Student: The target is a 2'-5' RNA ligase from Flavobacteriaceae: MEKKYSIVFYSESVVAPVKEMKNLLKSKVPENWYSSCNSEAHITICEFTIDESQIDFVKQKLTKIANTLTPFQVVLNAFGFYETSNAFFISPSEDSKVVLQSIMKKTQNALKPLKMYKSIEPHMSIGRKLTPENLKIASGLFKTIYLEFECNQIVLRELEPFKQYFIIETFKFGSNPEPEFVQGSLF

The starting minibinder is: HGELEIVDAEVEPGGDKASVMVVGVVPGPRGVSIYGRQAFAPLSEVADPNAVDRARAAFRRAVERVR

Backbone model:
Amino acid sequence: MEKKYSIVFYSESVVAPVKEMKNLLKSKVPENWYSSCNSEAHITICEFTIDESQIDFVKQKLTKIANTLTPFQVVLNAFGFYETSNAFFISPSEDSKVVLQSIMKKTQNALKPLKMYKSIEPHMSIGRKLTPENLKIASGLFKTIYLEFECNQIVLRELEPFKQYFIIETFKFGSNPEPEFVQGSLF
Amino acid sequence: HGELEIVDAEVEPGGDKASVMVVGVVPGPRGVSIYGRQAFAPLSEVADPNAVDRARAAFRRAVERVR
Repeated sequence: MEKKYSIVFYSESVVAPVKEMKNLLKSKVPENWYSSCNSEAHITICEFTIDESQIDFVKQKLTKIANTLTPFQVVLNAFGFYETSNAFFISPSEDSKVVLQSIMKKTQNALKPLKMYKSIEPHMSIGRKLTPENLKIASGLFKTIYLEFECNQIVLRELEPFKQYFIIETFKFGSNPEPEFVQGSLF
Repeated sequence: HGELEIVDAEVEPGGDKASVMVVGVVPGPRGVSIYGRQAFAPLSEVADPNAVDRARAAFRRAVERVR
């Protein structure tokens, strides 16, 4: 059976703050809804449709790639939009883009026999297919952003019928750096 | 002054430490500004589920004050 898959950078630490940004926008749009308003934060590497019998080939390639990588810091520091998809998104810093794009290209090339949608500019969507009114609302809600987090994995996701993608496997990077310890209060 | 800082946290499974995202939200006349940094803390320091829920509620209240 053919199924739709995506490979993304996924960091759990940004899921909650981005969810709150998506919920703020949802509360301000007249429809109280927009495309991707319930999706979890991620940076897409590629998407493809294959027979599920081919997924072990994909997993083997992703394991090999992830074992060659070391966790690294990502900074998200700008908002942007694409007129072609009517998307409002968060952009990585230029230094973060260089590292992300290198991994994106390596992953896309390793899967080369597959026909795929290839993401070129790394971005983290807030919403997609926004009406002109809703894009104006989004652009007026958010002034600046600076989020810093560790990127230490890529994930393989499968599209549920009529639903969102769900994670079927996580590929942790082959380095094991000690996490930074923070002594502090959450309040 | 009208600045508001909110701490929000996400406890990640696995290991002996939790990943937290410390977030500040500053509302302004031209929209909100969001600042955040991931850090790690021992699970004993972030295990209070009420603390995380309170941080998320405070974040939502701060964000909802944006006009």

Tutor: All structures and binding changes here are computed predictions, not measurements.

Student: Does E12->N make this a weaker binder of the target?

Tutor: No, predicted binding is about the same. Binder position 12, on the first strand, makes no steady target contact as glutamate or asparagine, although the pose shifts. The starting design remains the parent sequence.

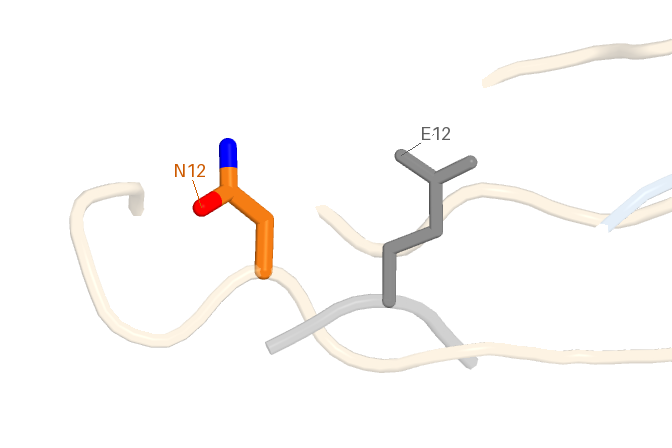
E12->N is shown with the old binder laid onto the new pose, the old side chain gray and the new one orange; target residues, blue in close-ups, are too distant to appear here. Only one of the repeated predictions is pictured each time, with dashes for its possible hydrogen bonds; the text follows the consensus of the predictions, so the two can differ.

Student: Say we engineer G31->F into the binder. Gain, loss, or no real change?

Tutor: A large predicted loss. This loop glycine just brushes target G140, L141 and K143, and with phenylalanine the binder cannot be placed reliably. There may be no room for a ring, or the loop may need glycine's flexibility.

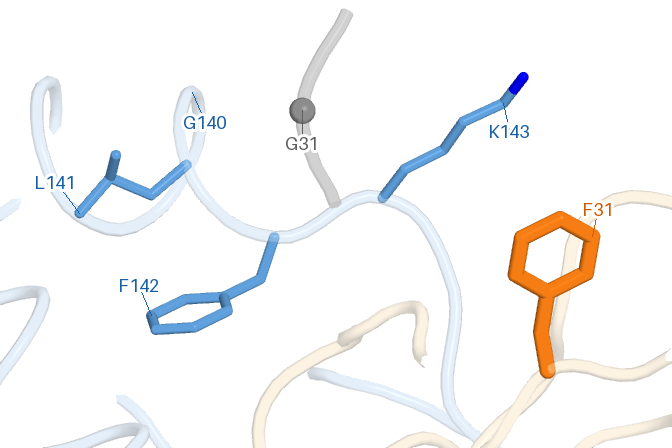
G31->F is laid onto the earlier pose beside target G140, L141, F142 and K143.

Student: Is the binder improved by E10->K?

Tutor: It appears so in the predictions, and this becomes the parent sequence. On the first strand, binder E10 grazes target E12, while lysine has no steady contact. The pose shifts: binder R37 gains a salt bridge with target E148 and binder F40 settles against target E150, while binder F59 and V63 leave target E20 and L24. Reversing the charge plausibly eases repulsion from an acidic surface.

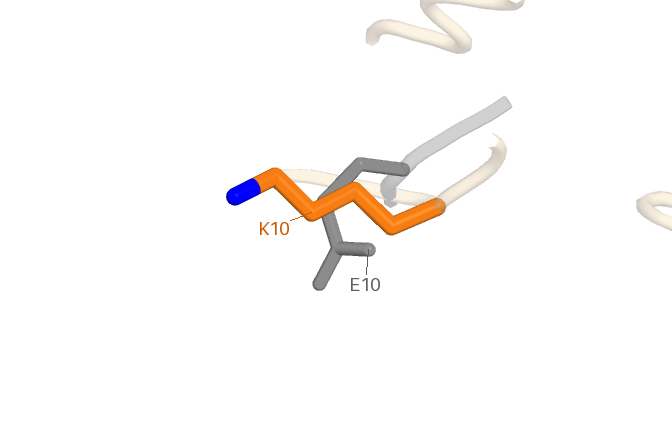
E10->K is shown with the old binder laid onto the new pose and no target residue near enough to draw.

Student: Would G36->N be considered an affinity-maturing mutation?

Tutor: No, it sharply erodes predicted affinity. G36, on the binder's third strand, makes backbone hydrogen bonds with target Y146 and E148, pairing strand to strand. With asparagine, no convincing complex emerges. A side chain here probably holds the backbones apart.

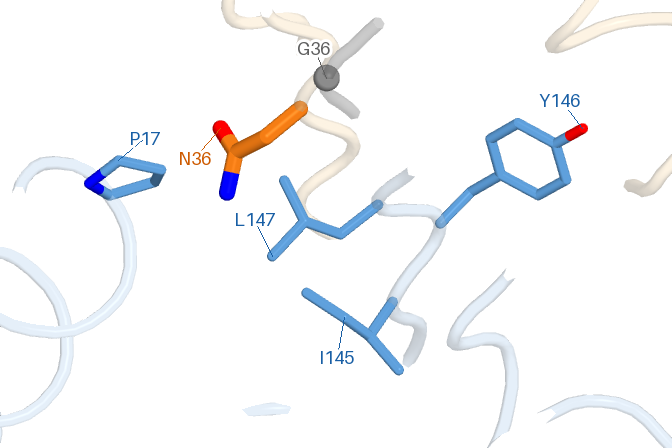
G36->N is shown with target P17, I145, Y146 and L147.

Student: Does G36->L/A55->W weaken the binder?

Tutor: Yes, it is predicted to be far weaker. In the parent sequence, G36 pairs with the target strand and A55, on the second helix, rests on target F187. The variant has no dependable pose. Losing the glycine could account for that, but this trial does not separate the mutations.

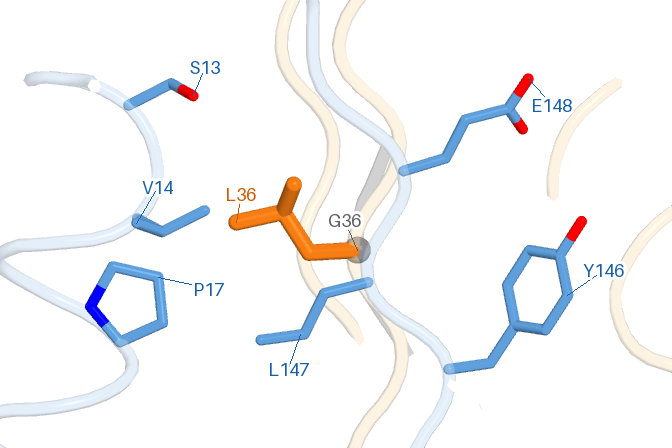
G36->L is shown with target S13, V14, P17 and Y146 through E148.

Student: Say we introduce M21->L/V32->W. Gain, loss, or no real change?

Tutor: A predicted loss. Binder position 21, on the second strand, touches target S13 either way. Position 32, on the third, keeps its backbone bonds to target L141 and K143, and tryptophan adds contact with target L24. These contacts don't explain the decline, and either mutation could be responsible.

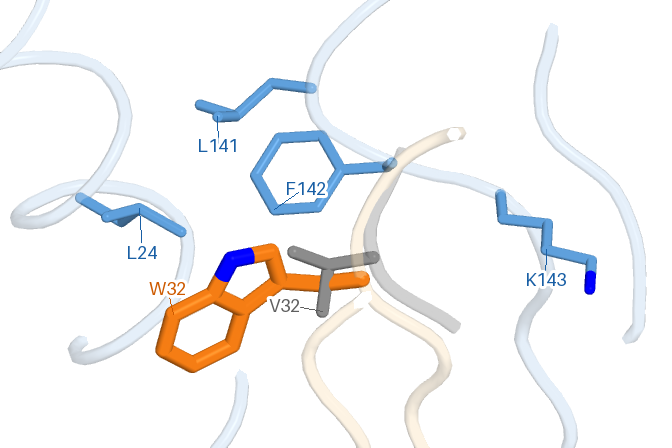
V32->W is shown with target L24, L141, F142 and K143.

Student: Is the binder improved by G36->Y?

Tutor: It appears not; modelled binding worsens greatly. Where glycine pairs with target Y146 and E148, tyrosine leaves no trustworthy pose. Polar, aliphatic and aromatic replacements all fare alike, the leucine alongside another mutation, which suggests a lack of space.

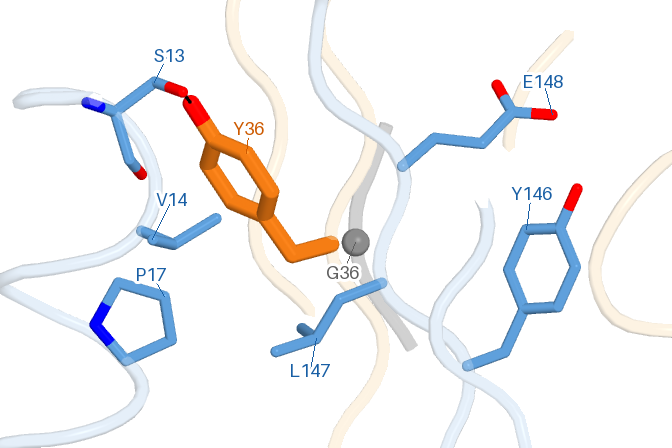
G36->Y is shown with target S13, V14, P17 and Y146 through E148.

Student: Would A62->W count as affinity maturing?

Tutor: Yes, predicted affinity rises greatly, and the mutation joins K10 in the parent sequence. Alanine on the second helix has no steady partner, but tryptophan reaches target Y146 and E148. Its broad ring probably covers strand surface that a methyl group cannot reach. Binder I34, Y35 and A41 also gain packing against target I145, T144 and F187, respectively.

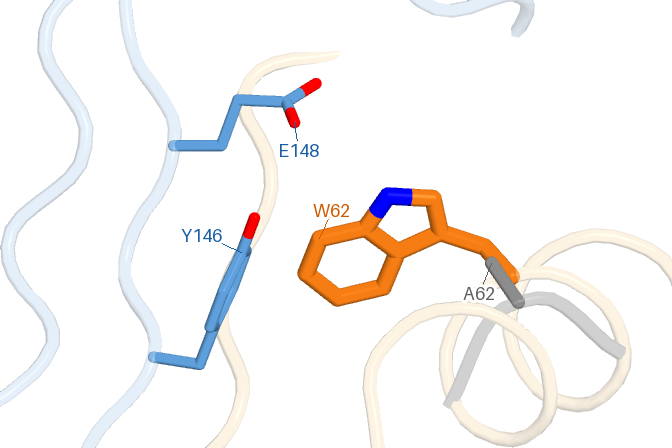
A62->W is shown with target Y146 and E148.

Student: Does K17->R make it a weaker binder?

Tutor: No, computed binding is essentially unchanged. The second-strand lysine only skims target Q183, whereas arginine forms a salt bridge with target E150. Packing on target T144 and L186 is lost elsewhere, perhaps offsetting that. The parent sequence keeps K17.

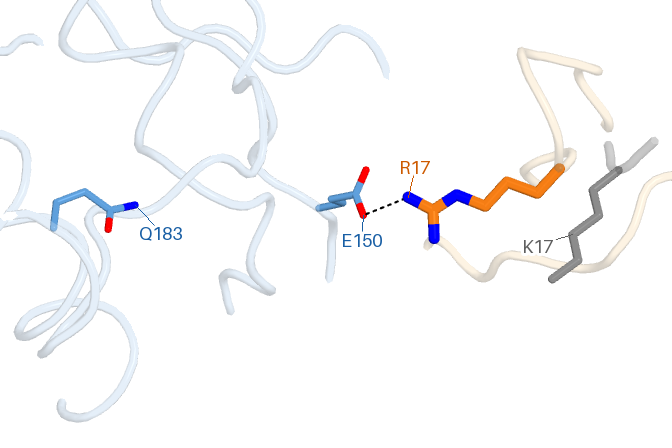
K17->R is shown with target E150 and Q183.

Student: Say we put in K10->T. Gain, loss, or no real change?

Tutor: No real change is predicted, so K10 stays. In the current parent sequence it forms a salt bridge with target E12, while threonine has no steady contact. Binder W62 gains a hydrogen bond to target E148, and some packing on target T144 and L186 disappears. Avoiding glutamate here may matter more than supplying a positive charge.

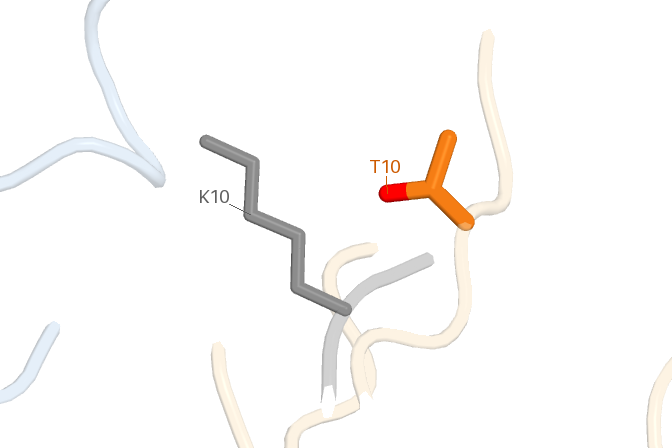
K10->T is shown with the old binder laid onto the new pose and no target residue near enough to draw.

Student: Is the binder improved by A39->E?

Tutor: It appears not; predicted binding hardly moves, and A39 stays. This third-strand alanine lies against target L186, while glutamate finds no lasting partner. Some packing on target T144 and F187 goes too, hinting that contacts with the target's C-terminal tail contribute little.

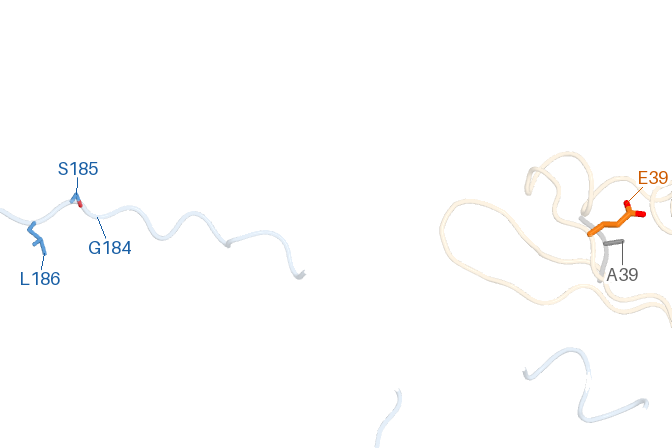
A39->E is shown with target G184, S185 and L186.

Student: Would G14->D/V23->T be considered affinity maturing?

Tutor: Yes, by a large predicted margin, and both enter the parent sequence. On the first strand, G14 has no steady contact, whereas aspartate forms a salt bridge with target K172. On the second, V23 touches target P17, and the similarly sized threonine touches both A16 and P17. Binder D8, M21 and V25 gain packing on target A16, E12 and E20, as contacts with target L186 fall away. Charge pairing and a closer fit to the target helix may both help, but neither mutation is tested alone.

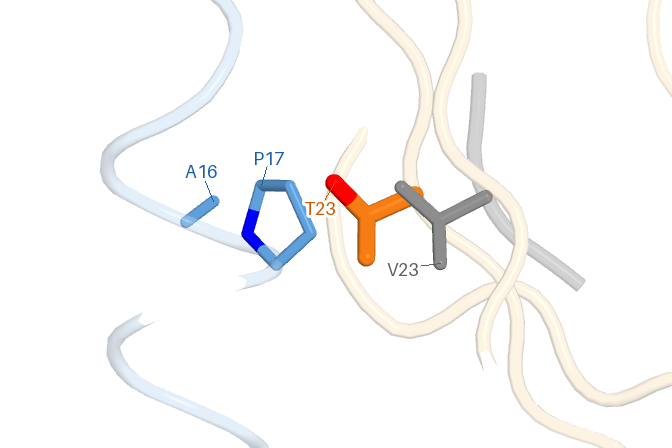
V23->T is shown with target A16 and P17.

Student: Does D14->Y/V32->M weaken binding?

Tutor: No, expected binding stays level, and neither is kept. Tyrosine trades the salt bridge to target K172 for hydrogen bonds and packing with target E150 and N152. Methionine, like the parent's valine, touches target L24 and keeps the backbone bonds, while binder V25 loses target E20. The new contacts may compensate for the old.

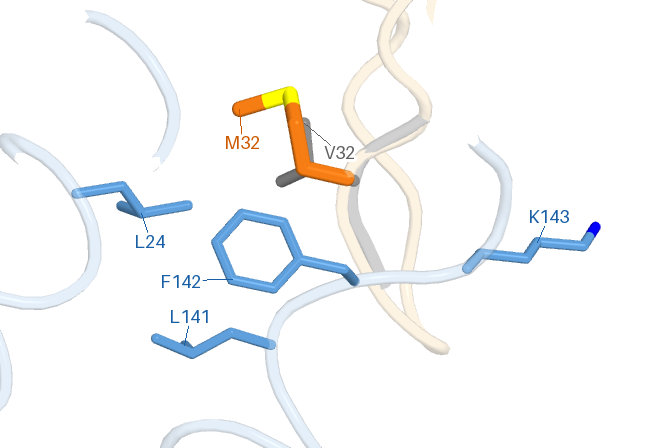
V32->M is shown with target L24, L141, F142 and K143.

Student: Say we engineer in Q38->E. Gain, loss, or no real change?

Tutor: No real change in the prediction, so Q38 stays. Both versions of this third-strand residue nestle against target S13 and F149 and hydrogen-bond to the backbone of target E148 and E150. Their similar shape seems sufficient, even though binder D14 now lies near the like-charged target E150.

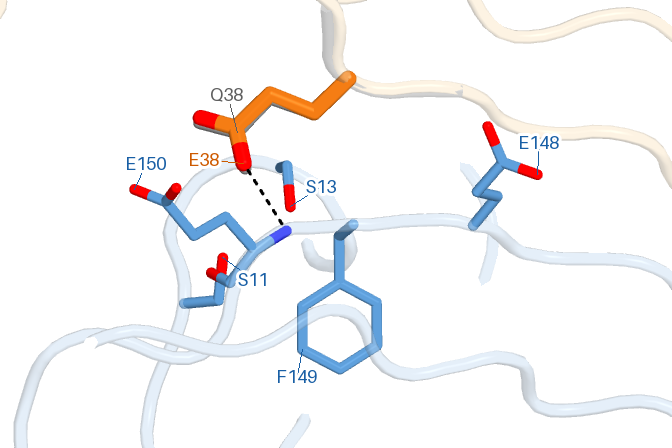
Q38->E is shown with target S11, S13, E148, F149 and E150.

Student: Is the binder improved by T23->M?

Tutor: It appears not; modelled binding is much the same, and T23 stays. Methionine keeps the contacts with target A16 and P17 and extends to E20. That suggests threonine's hydroxyl is not essential and extra reach adds little.

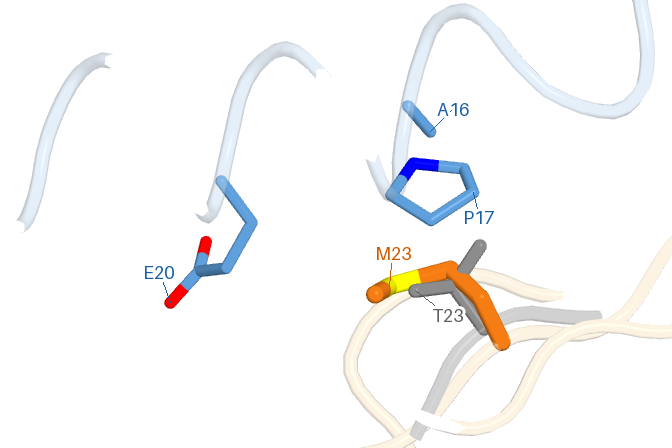
T23->M is shown with target A16, P17 and E20.

Student: Which design ranks best overall?

Tutor: The one carrying E10->K/G14->D/V23->T/A62->W, predicted to bind far better than the start: HGELEIVDAKVEPDGDKASVMVTGVVPGPRGVSIYGRQAFAPLSEVADPNAVDRARAAFRRWVERVR

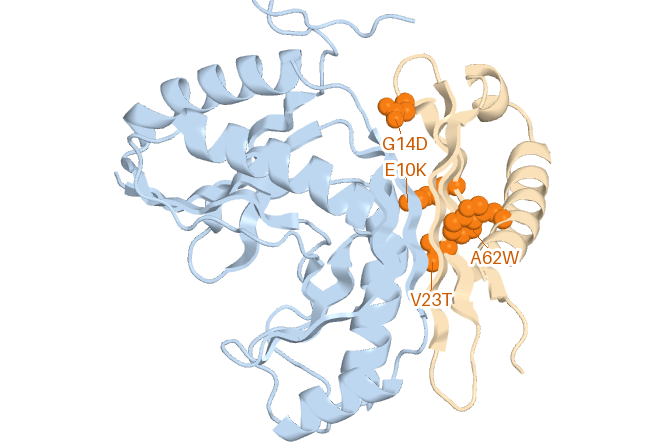
The final complex has the target in pale blue and the binder in pale orange, with side chains that differ from the start as orange spheres.

Student: What does this target want from a binder?

Tutor: The predictions favor a paired strand, with binder V32, I34, G36 and Q38 bonding to the target backbone from L141 to E150. They favor glycine at 36, with hydrophobic I34 against target P17, M21 and I145, and either glutamine or glutamate at 38. Alongside, binder R37 pairs with target E148, and a large aromatic at 62 covers target Y146 and E148.

They also favor lysine or threonine over glutamate at binder position 10, and aspartate at 14, near target K172, together with threonine at 23 against the target helix. Methionine at 23 is tolerated, as is tyrosine at 14 combined with methionine at 32. The mutations to avoid, by these predictions, are a side chain at 36, a bulky ring at 31, and the M21->L/V32->W pair.